# Edits to a helical minibinder against a DUF4325 domain

A helical phenylalanine marked the site on the target, a DUF4325 domain-containing protein from Prevotellaceae, where the starting minibinder rested its middle helix. All structures and outcomes below were computed, and none was measured.

Target sequence: MATIKINDHITLNQGITSEEGEPIYKLIVDSLSKNEDVTLDFKDVTFLTTAFLNVVIGTLYKDYTSEQLQSKLHVQNINDETAARIKKVTTNAKAFYENEAKFNEAVDSSIYGNM

Starting binder: SEELSSEDLEEKLAAKSAKELRKILREIRKNGKNEELEKKFKKLVRNMYISGSFKDYEEEFEQLLKIIQ

Predicted complex (target, then binder):
Amino acid sequence: MATIKINDHITLNQGITSEEGEPIYKLIVDSLSKNEDVTLDFKDVTFLTTAFLNVVIGTLYKDYTSEQLQSKLHVQNINDETAARIKKVTTNAKAFYENEAKFNEAVDSSIYGNM
Amino acid sequence: SEELSSEDLEEKLAAKSAKELRKILREIRKNGKNEELEKKFKKLVRNMYISGSFKDYEEEFEQLLKIIQ
């Protein structure tokens, strides 16, 4: 089991940018690739944007099923606001990656639909 | 002056993303196909969708969002 302290990777106890989330995402993937459980510890974190949470957690849904992540990815020391943001990001990420072909078609249509 | 709340920061990031989407779309429509800009557009749409950043921009991007949903 690996424990990742979110506060070790951010400044001023706030996770704001996608770039700040990227090292954490890589650590999660490294542990999951070894078939190890991963715990994200949010102790002392005061604020997290959905952009940050998308890179750290949302992106995992590209390569892992919801069932795999429910089994292997755990969280500690979150408040209700963070829990709600995580739920929003995970719900939307699951929907996005389950419908990625439809999403790509929609984007192409939006760019070129009136050419 | 007022301090930025967490919601104000999310709003500013969403506005910046929407501005970038518009910029990319204008460039592609003016100059034709551009694979690099298409990749950036798709990445940005994905990130905005997952983060819920389209909430205040649903009318503007209605065509895109209807197809996805």

Each variant was made from, and compared with, the best design so far, termed the parent sequence. All edits were in the binder.

## E2K and S5T

With E2K and S5T, the binder was predicted to bind about as well as before. Both positions lay in its N-terminal loop and made no steady target contact with either side chain. Neither edit was kept.

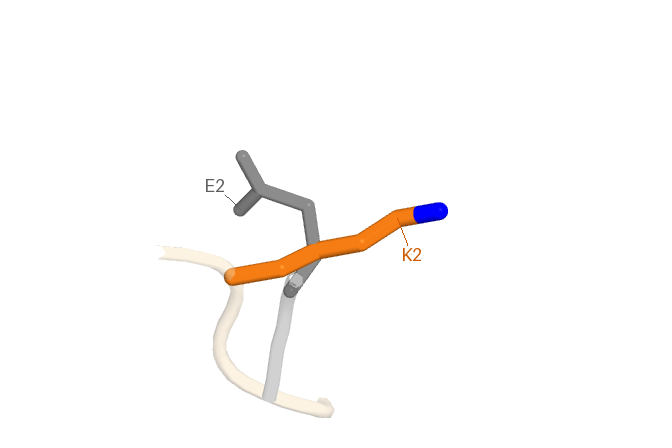
E2K, with no target residue near enough to draw; close-ups show old side chains in gray, new ones in orange and target residues in blue. Each close-up shows one of several predicted models, with close polar atoms joined by dashes; the text follows the consensus of the predictions, so the two can differ.

## Y49I

After Y49I, predicted affinity stayed put, and the edit was dropped. In helix 2, Tyr49 had packed against target Asn92 and Phe96 and made a backbone hydrogen bond to Asn92. Isoleucine gave up Asn92 but touched Phe96 and Phe103, suggesting that an aliphatic group could also cover this aromatic surface.

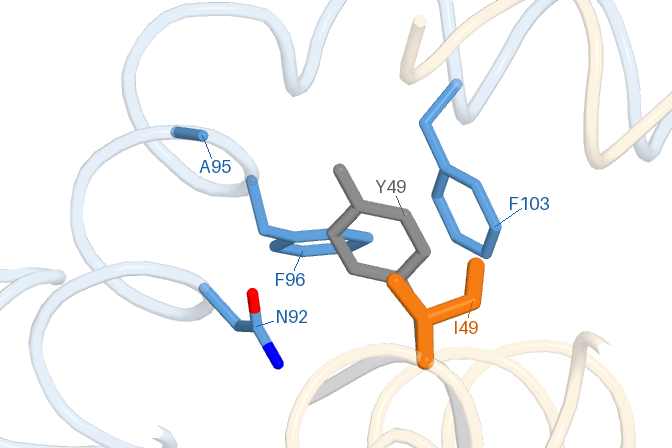
Y49I with target Asn92, Ala95, Phe96 and Phe103.

## N47D

Following N47D, the target was expected to be bound better than by the parent sequence. Both side chains at this helix 2 position hydrogen-bonded to target Asn54, and binder Tyr49 now also reached target Phe103. A carboxylate may have accepted the bond more strongly than an amide. N47D was carried forward.

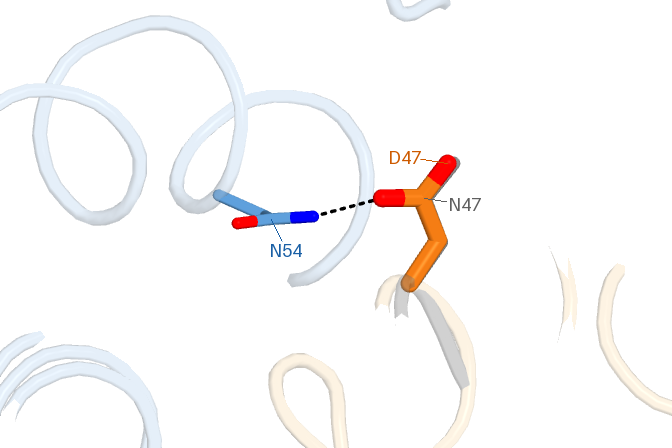
N47D with target Asn54.

## S5T

S5T alone did not appreciably alter predicted binding. Neither small hydroxyl residue engaged the target steadily from the N-terminal loop, and serine was retained.

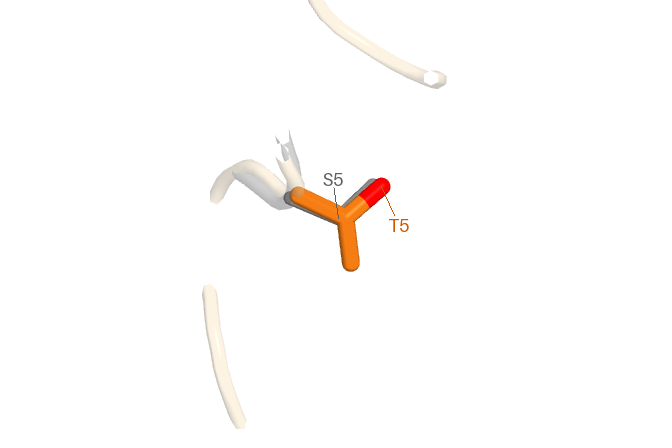
S5T, with no target residue near enough to draw.

## I50D and L64S

With I50D and L64S, the binder ended up far worse in predicted binding, and no reliable complex was obtained. Ile50 of helix 2 had nestled among target Asn54, Val89, Ala93, Phe96 and Tyr97, while Leu64 of helix 3 had covered target Ala106 and Val107. Polar replacements probably suited these largely nonpolar surfaces poorly, although their effects were not separated. Both were discarded.

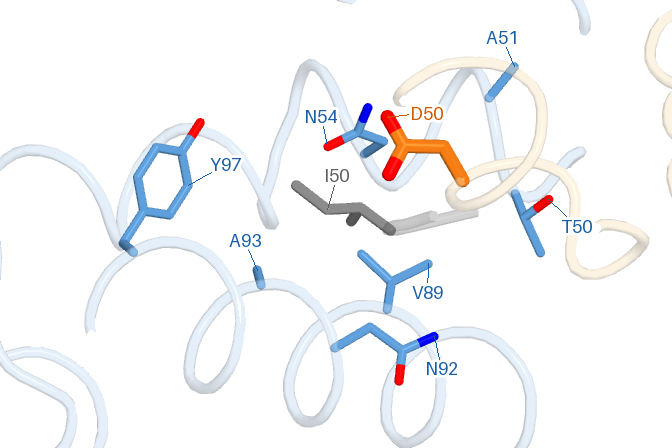
I50D laid onto the parent pose, with target Thr50, Ala51, Asn54, Val89, Asn92, Ala93 and Tyr97.

## I50V and I68R

When I50V and I68R were introduced, computed affinity fell sharply. Valine, one carbon shorter, kept the backbone hydrogen bond to target Asn92 but no longer reached Phe96 or Tyr97. In helix 3, arginine lost the packing of Ile68 against target Phe103. Either loss of aromatic contact could have contributed, and the pair was rejected.

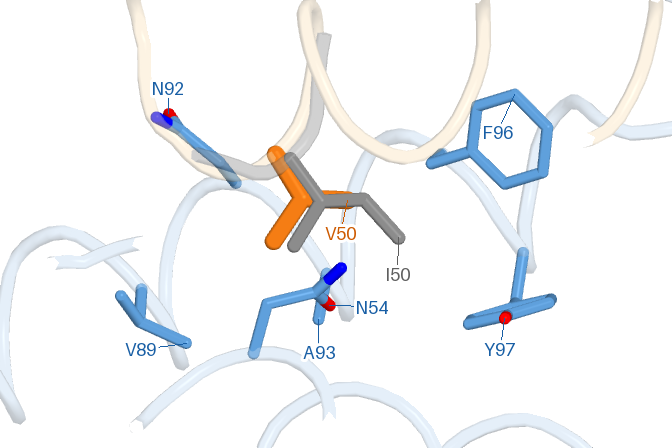
I50V with target Asn54, Val89, Asn92, Ala93, Phe96 and Tyr97.

## K33P

Following K33P, the target was predicted to be bound about as well as by the parent sequence, which stayed unchanged. Lysine and proline alike only grazed target Tyr112 from the loop between binder helices 1 and 2.

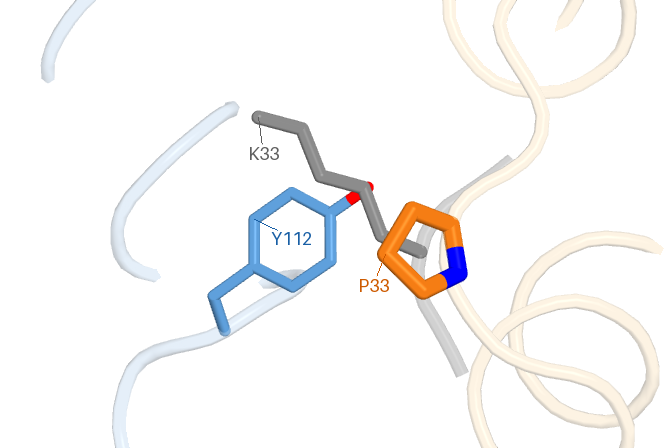
K33P with target Tyr112.

## E10A and I28M

Together, E10A and I28M, both in helix 1, reduced predicted binding. Glu10 had packed against target Phe47 and Thr49, hydrogen-bonded to the side chain and backbone of Thr50, and formed a salt bridge with Arg85. Alanine kept none of this. Met28 retained target Ile111 but lost Tyr112. The missing polar network seemed the likelier cause, though it was not tested alone, and neither edit was kept.

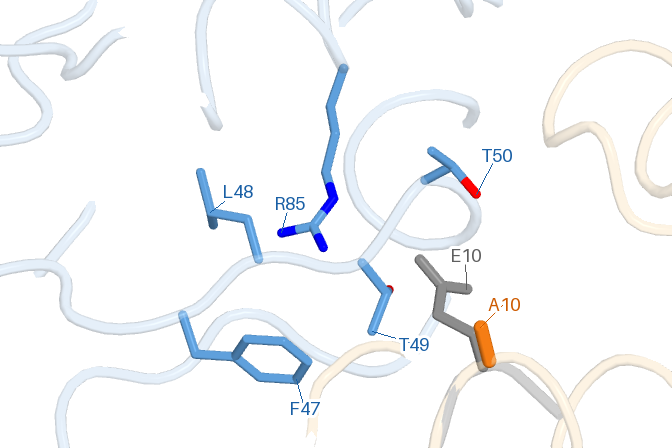
E10A with target Phe47, Leu48, Thr49, Thr50 and Arg85.

## I50Y and L64A

As for I50Y with L64A, the binder came out far worse in predicted binding, and both were dropped. The edits placed a bulky ring where Ile50 had met target Val89 and Ala93, and shortened the side chain that had covered Ala106 and Val107. The binder could not be placed with confidence, so its new contacts were unknown.

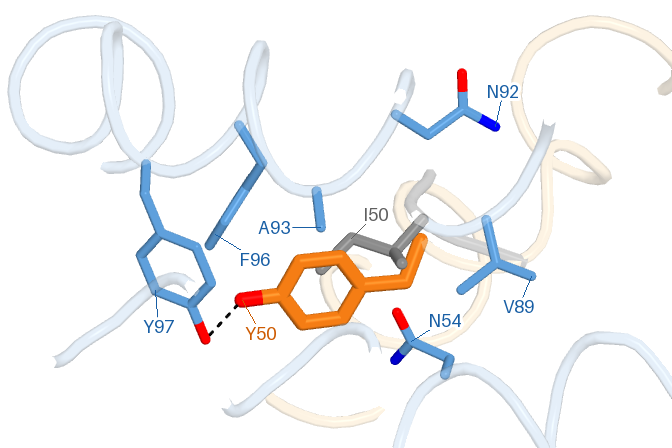
I50Y with target Asn54, Val89, Asn92, Ala93, Phe96 and Tyr97.

## I50Y

With I50Y alone, expected affinity decreased steeply, again without a dependable pose, and the edit was rejected. Tyrosine was thus sufficient for a large loss even with binder Leu64 intact. Together with the aspartate and valine variants, this suggested a pocket closely matched to isoleucine in size and hydrophobicity.

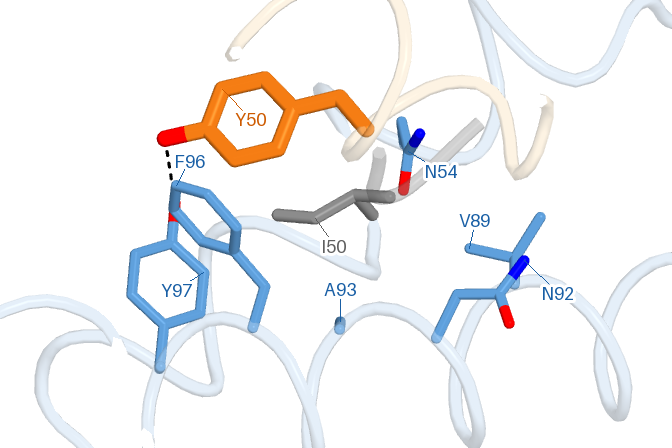
I50Y in the site formed by target Asn54, Val89, Asn92, Ala93, Phe96 and Tyr97.

## I28E and S51K

Following I28E and S51K, the target was predicted to be bound far worse than by the parent sequence, and the pose became uncertain. Ile28 had packed against target Ile111 and Tyr112. Ser51, in helix 2, had sat against target Thr50 and made a backbone hydrogen bond to it. A charge on the nonpolar patch, crowding by lysine, or both may have been responsible. Neither edit was retained.

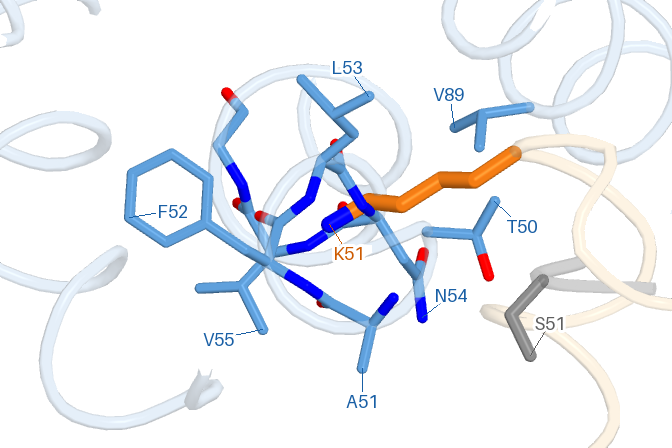
S51K laid onto the parent pose, with target Thr50 through Val56 and Val89.

## L9A and E59K

In this binder, L9A with E59K boosted predicted binding. Leu9 of helix 1 had touched target Ile16 and Phe47; alanine kept Phe47, while binder Leu13 picked up Ile16. Loop position 59 had no steady target contact before or after. Helix 1 may have settled differently, but the contacts did not clearly explain the gain or assign it to either edit. Both were carried forward.

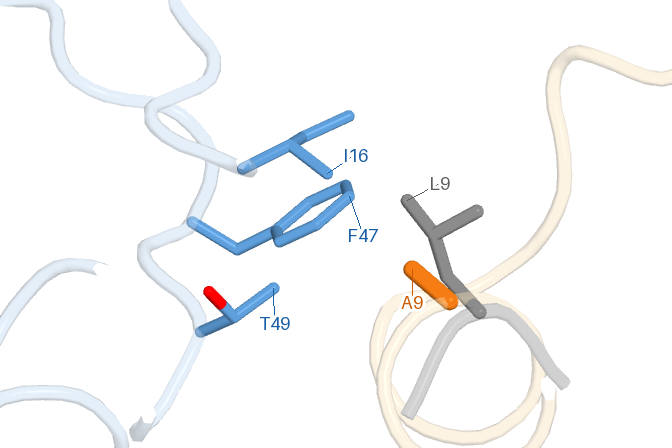
L9A with target Ile16, Phe47 and Thr49.

## I67Q and I68W

With I67Q and I68W in helix 3, the binder fared worse in predicted binding. Gln67 still packed against target Ala106, and Trp68 added target Phe96 and Asn99 to the existing Phe103 contact. Elsewhere, binder Leu13 lost target Ile16 and binder Lys33 lost Tyr112, so the broader local contact may have come with a shifted fit. Both isoleucines were retained.

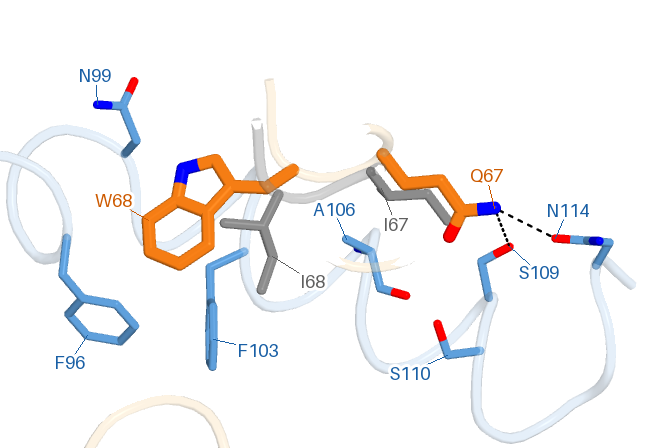
I68W and I67Q with target Phe96, Asn99, Phe103, Ala106 and Ser110, among others.

## F41Y and D47S

After F41Y and D47S in helix 2, computed affinity decreased, and the pair was discarded. Tyr41 packed against target Val107 and Ile111 as phenylalanine had, but brought a hydroxyl to a nonpolar patch. Serine, probably too short, lost the hydrogen bond of Asp47 and hardly reached target Asn54. Either change could have mattered.

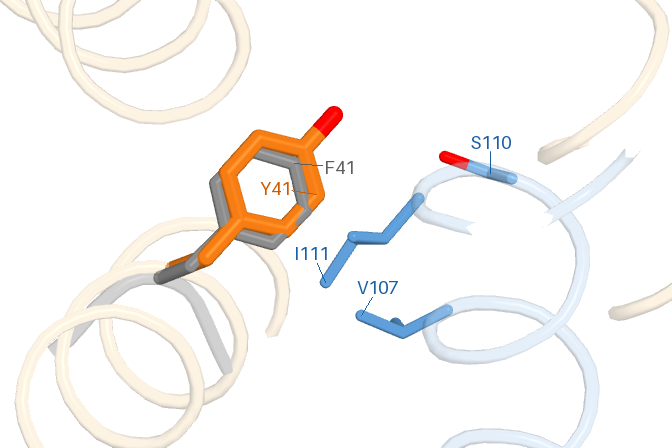
F41Y with target Val107, Ser110 and Ile111.

## E3L

Following E3L, the target was expected to be bound better than by the parent sequence, and the edit was adopted. In the N-terminal loop, Glu3 had brushed target Gln14, whereas leucine brushed Leu12. A nonpolar side chain may have suited that neighbor, but such faint contacts explained little.

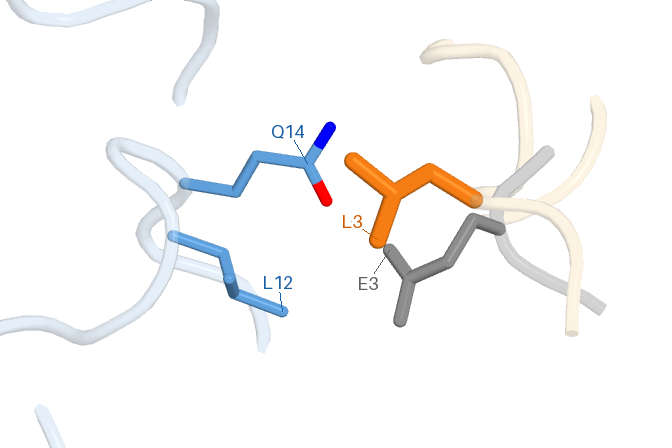
E3L with target Leu12 and Gln14.

## E2K and K33P

Combined, E2K and K33P boosted predicted binding, and both were kept. Glu2 had lacked steady contacts, whereas Lys2 hydrogen-bonded to target Thr11, packed against Leu12 and Ile16, made a backbone hydrogen bond to Gln14 and formed a salt bridge with Glu20. Pro33 added target Ile111 to the Tyr112 contact of Lys33. Each edit had appeared earlier in a variant with no predicted gain, so the benefit may have depended on their pairing or on intervening edits, such as the adjacent E3L.

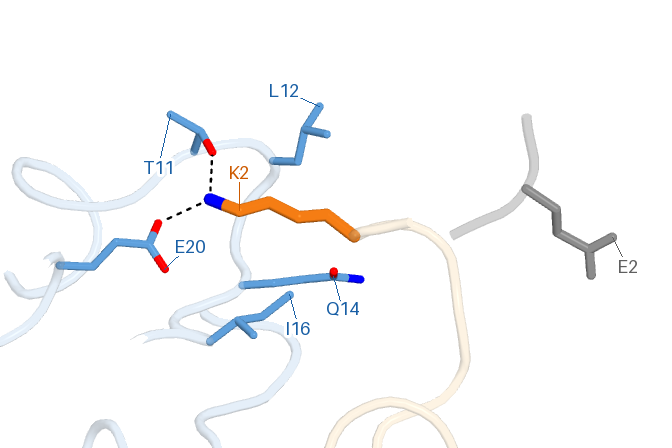
E2K, with the previous binder laid onto the new pose, beside target Thr11, Leu12, Gln14, Ile16 and Glu20.

## The resulting design

The best design carried E2K, E3L, L9A, K33P, N47D and E59K. It was predicted to bind far better than the starting binder, with a confidently modelled interface.

Final binder: SKLLSSEDAEEKLAAKSAKELRKILREIRKNGPNEELEKKFKKLVRDMYISGSFKDYEKEFEQLLKIIQ

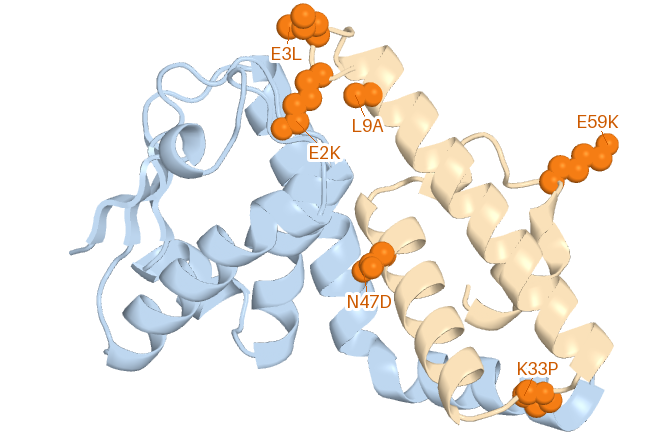
The final complex, with the target pale blue, the binder pale orange and side chains differing from the start as orange spheres.

## What the target wanted from a binder

The predictions favored isoleucine at binder position 50, in the pocket lined by target Val89, Ala93, Phe96 and Tyr97. They also favored nonpolar cover along target Phe103, Ala106, Val107 and Ile111, supplied by binder Phe41, Val45, Pro33, Ile67 and Ile68. Binder position 49 accepted tyrosine or isoleucine against target Phe96.

The favored polar partners were binder Asp47 for target Asn54, Glu10 for target Thr50 and Arg85, and a small Ser51 against target Thr50. In the final background, binder Lys2 supplied a long, positive side chain for target Glu20.

Tyrosine at binder position 50 was the clearest thing to avoid. On the weaker evidence of paired edits, the predictions also disfavored valine or aspartate there, shortening positions 10, 47 or 64, placing charges at 28, 51 or 68, and introducing Tyr41, Gln67 or Trp68.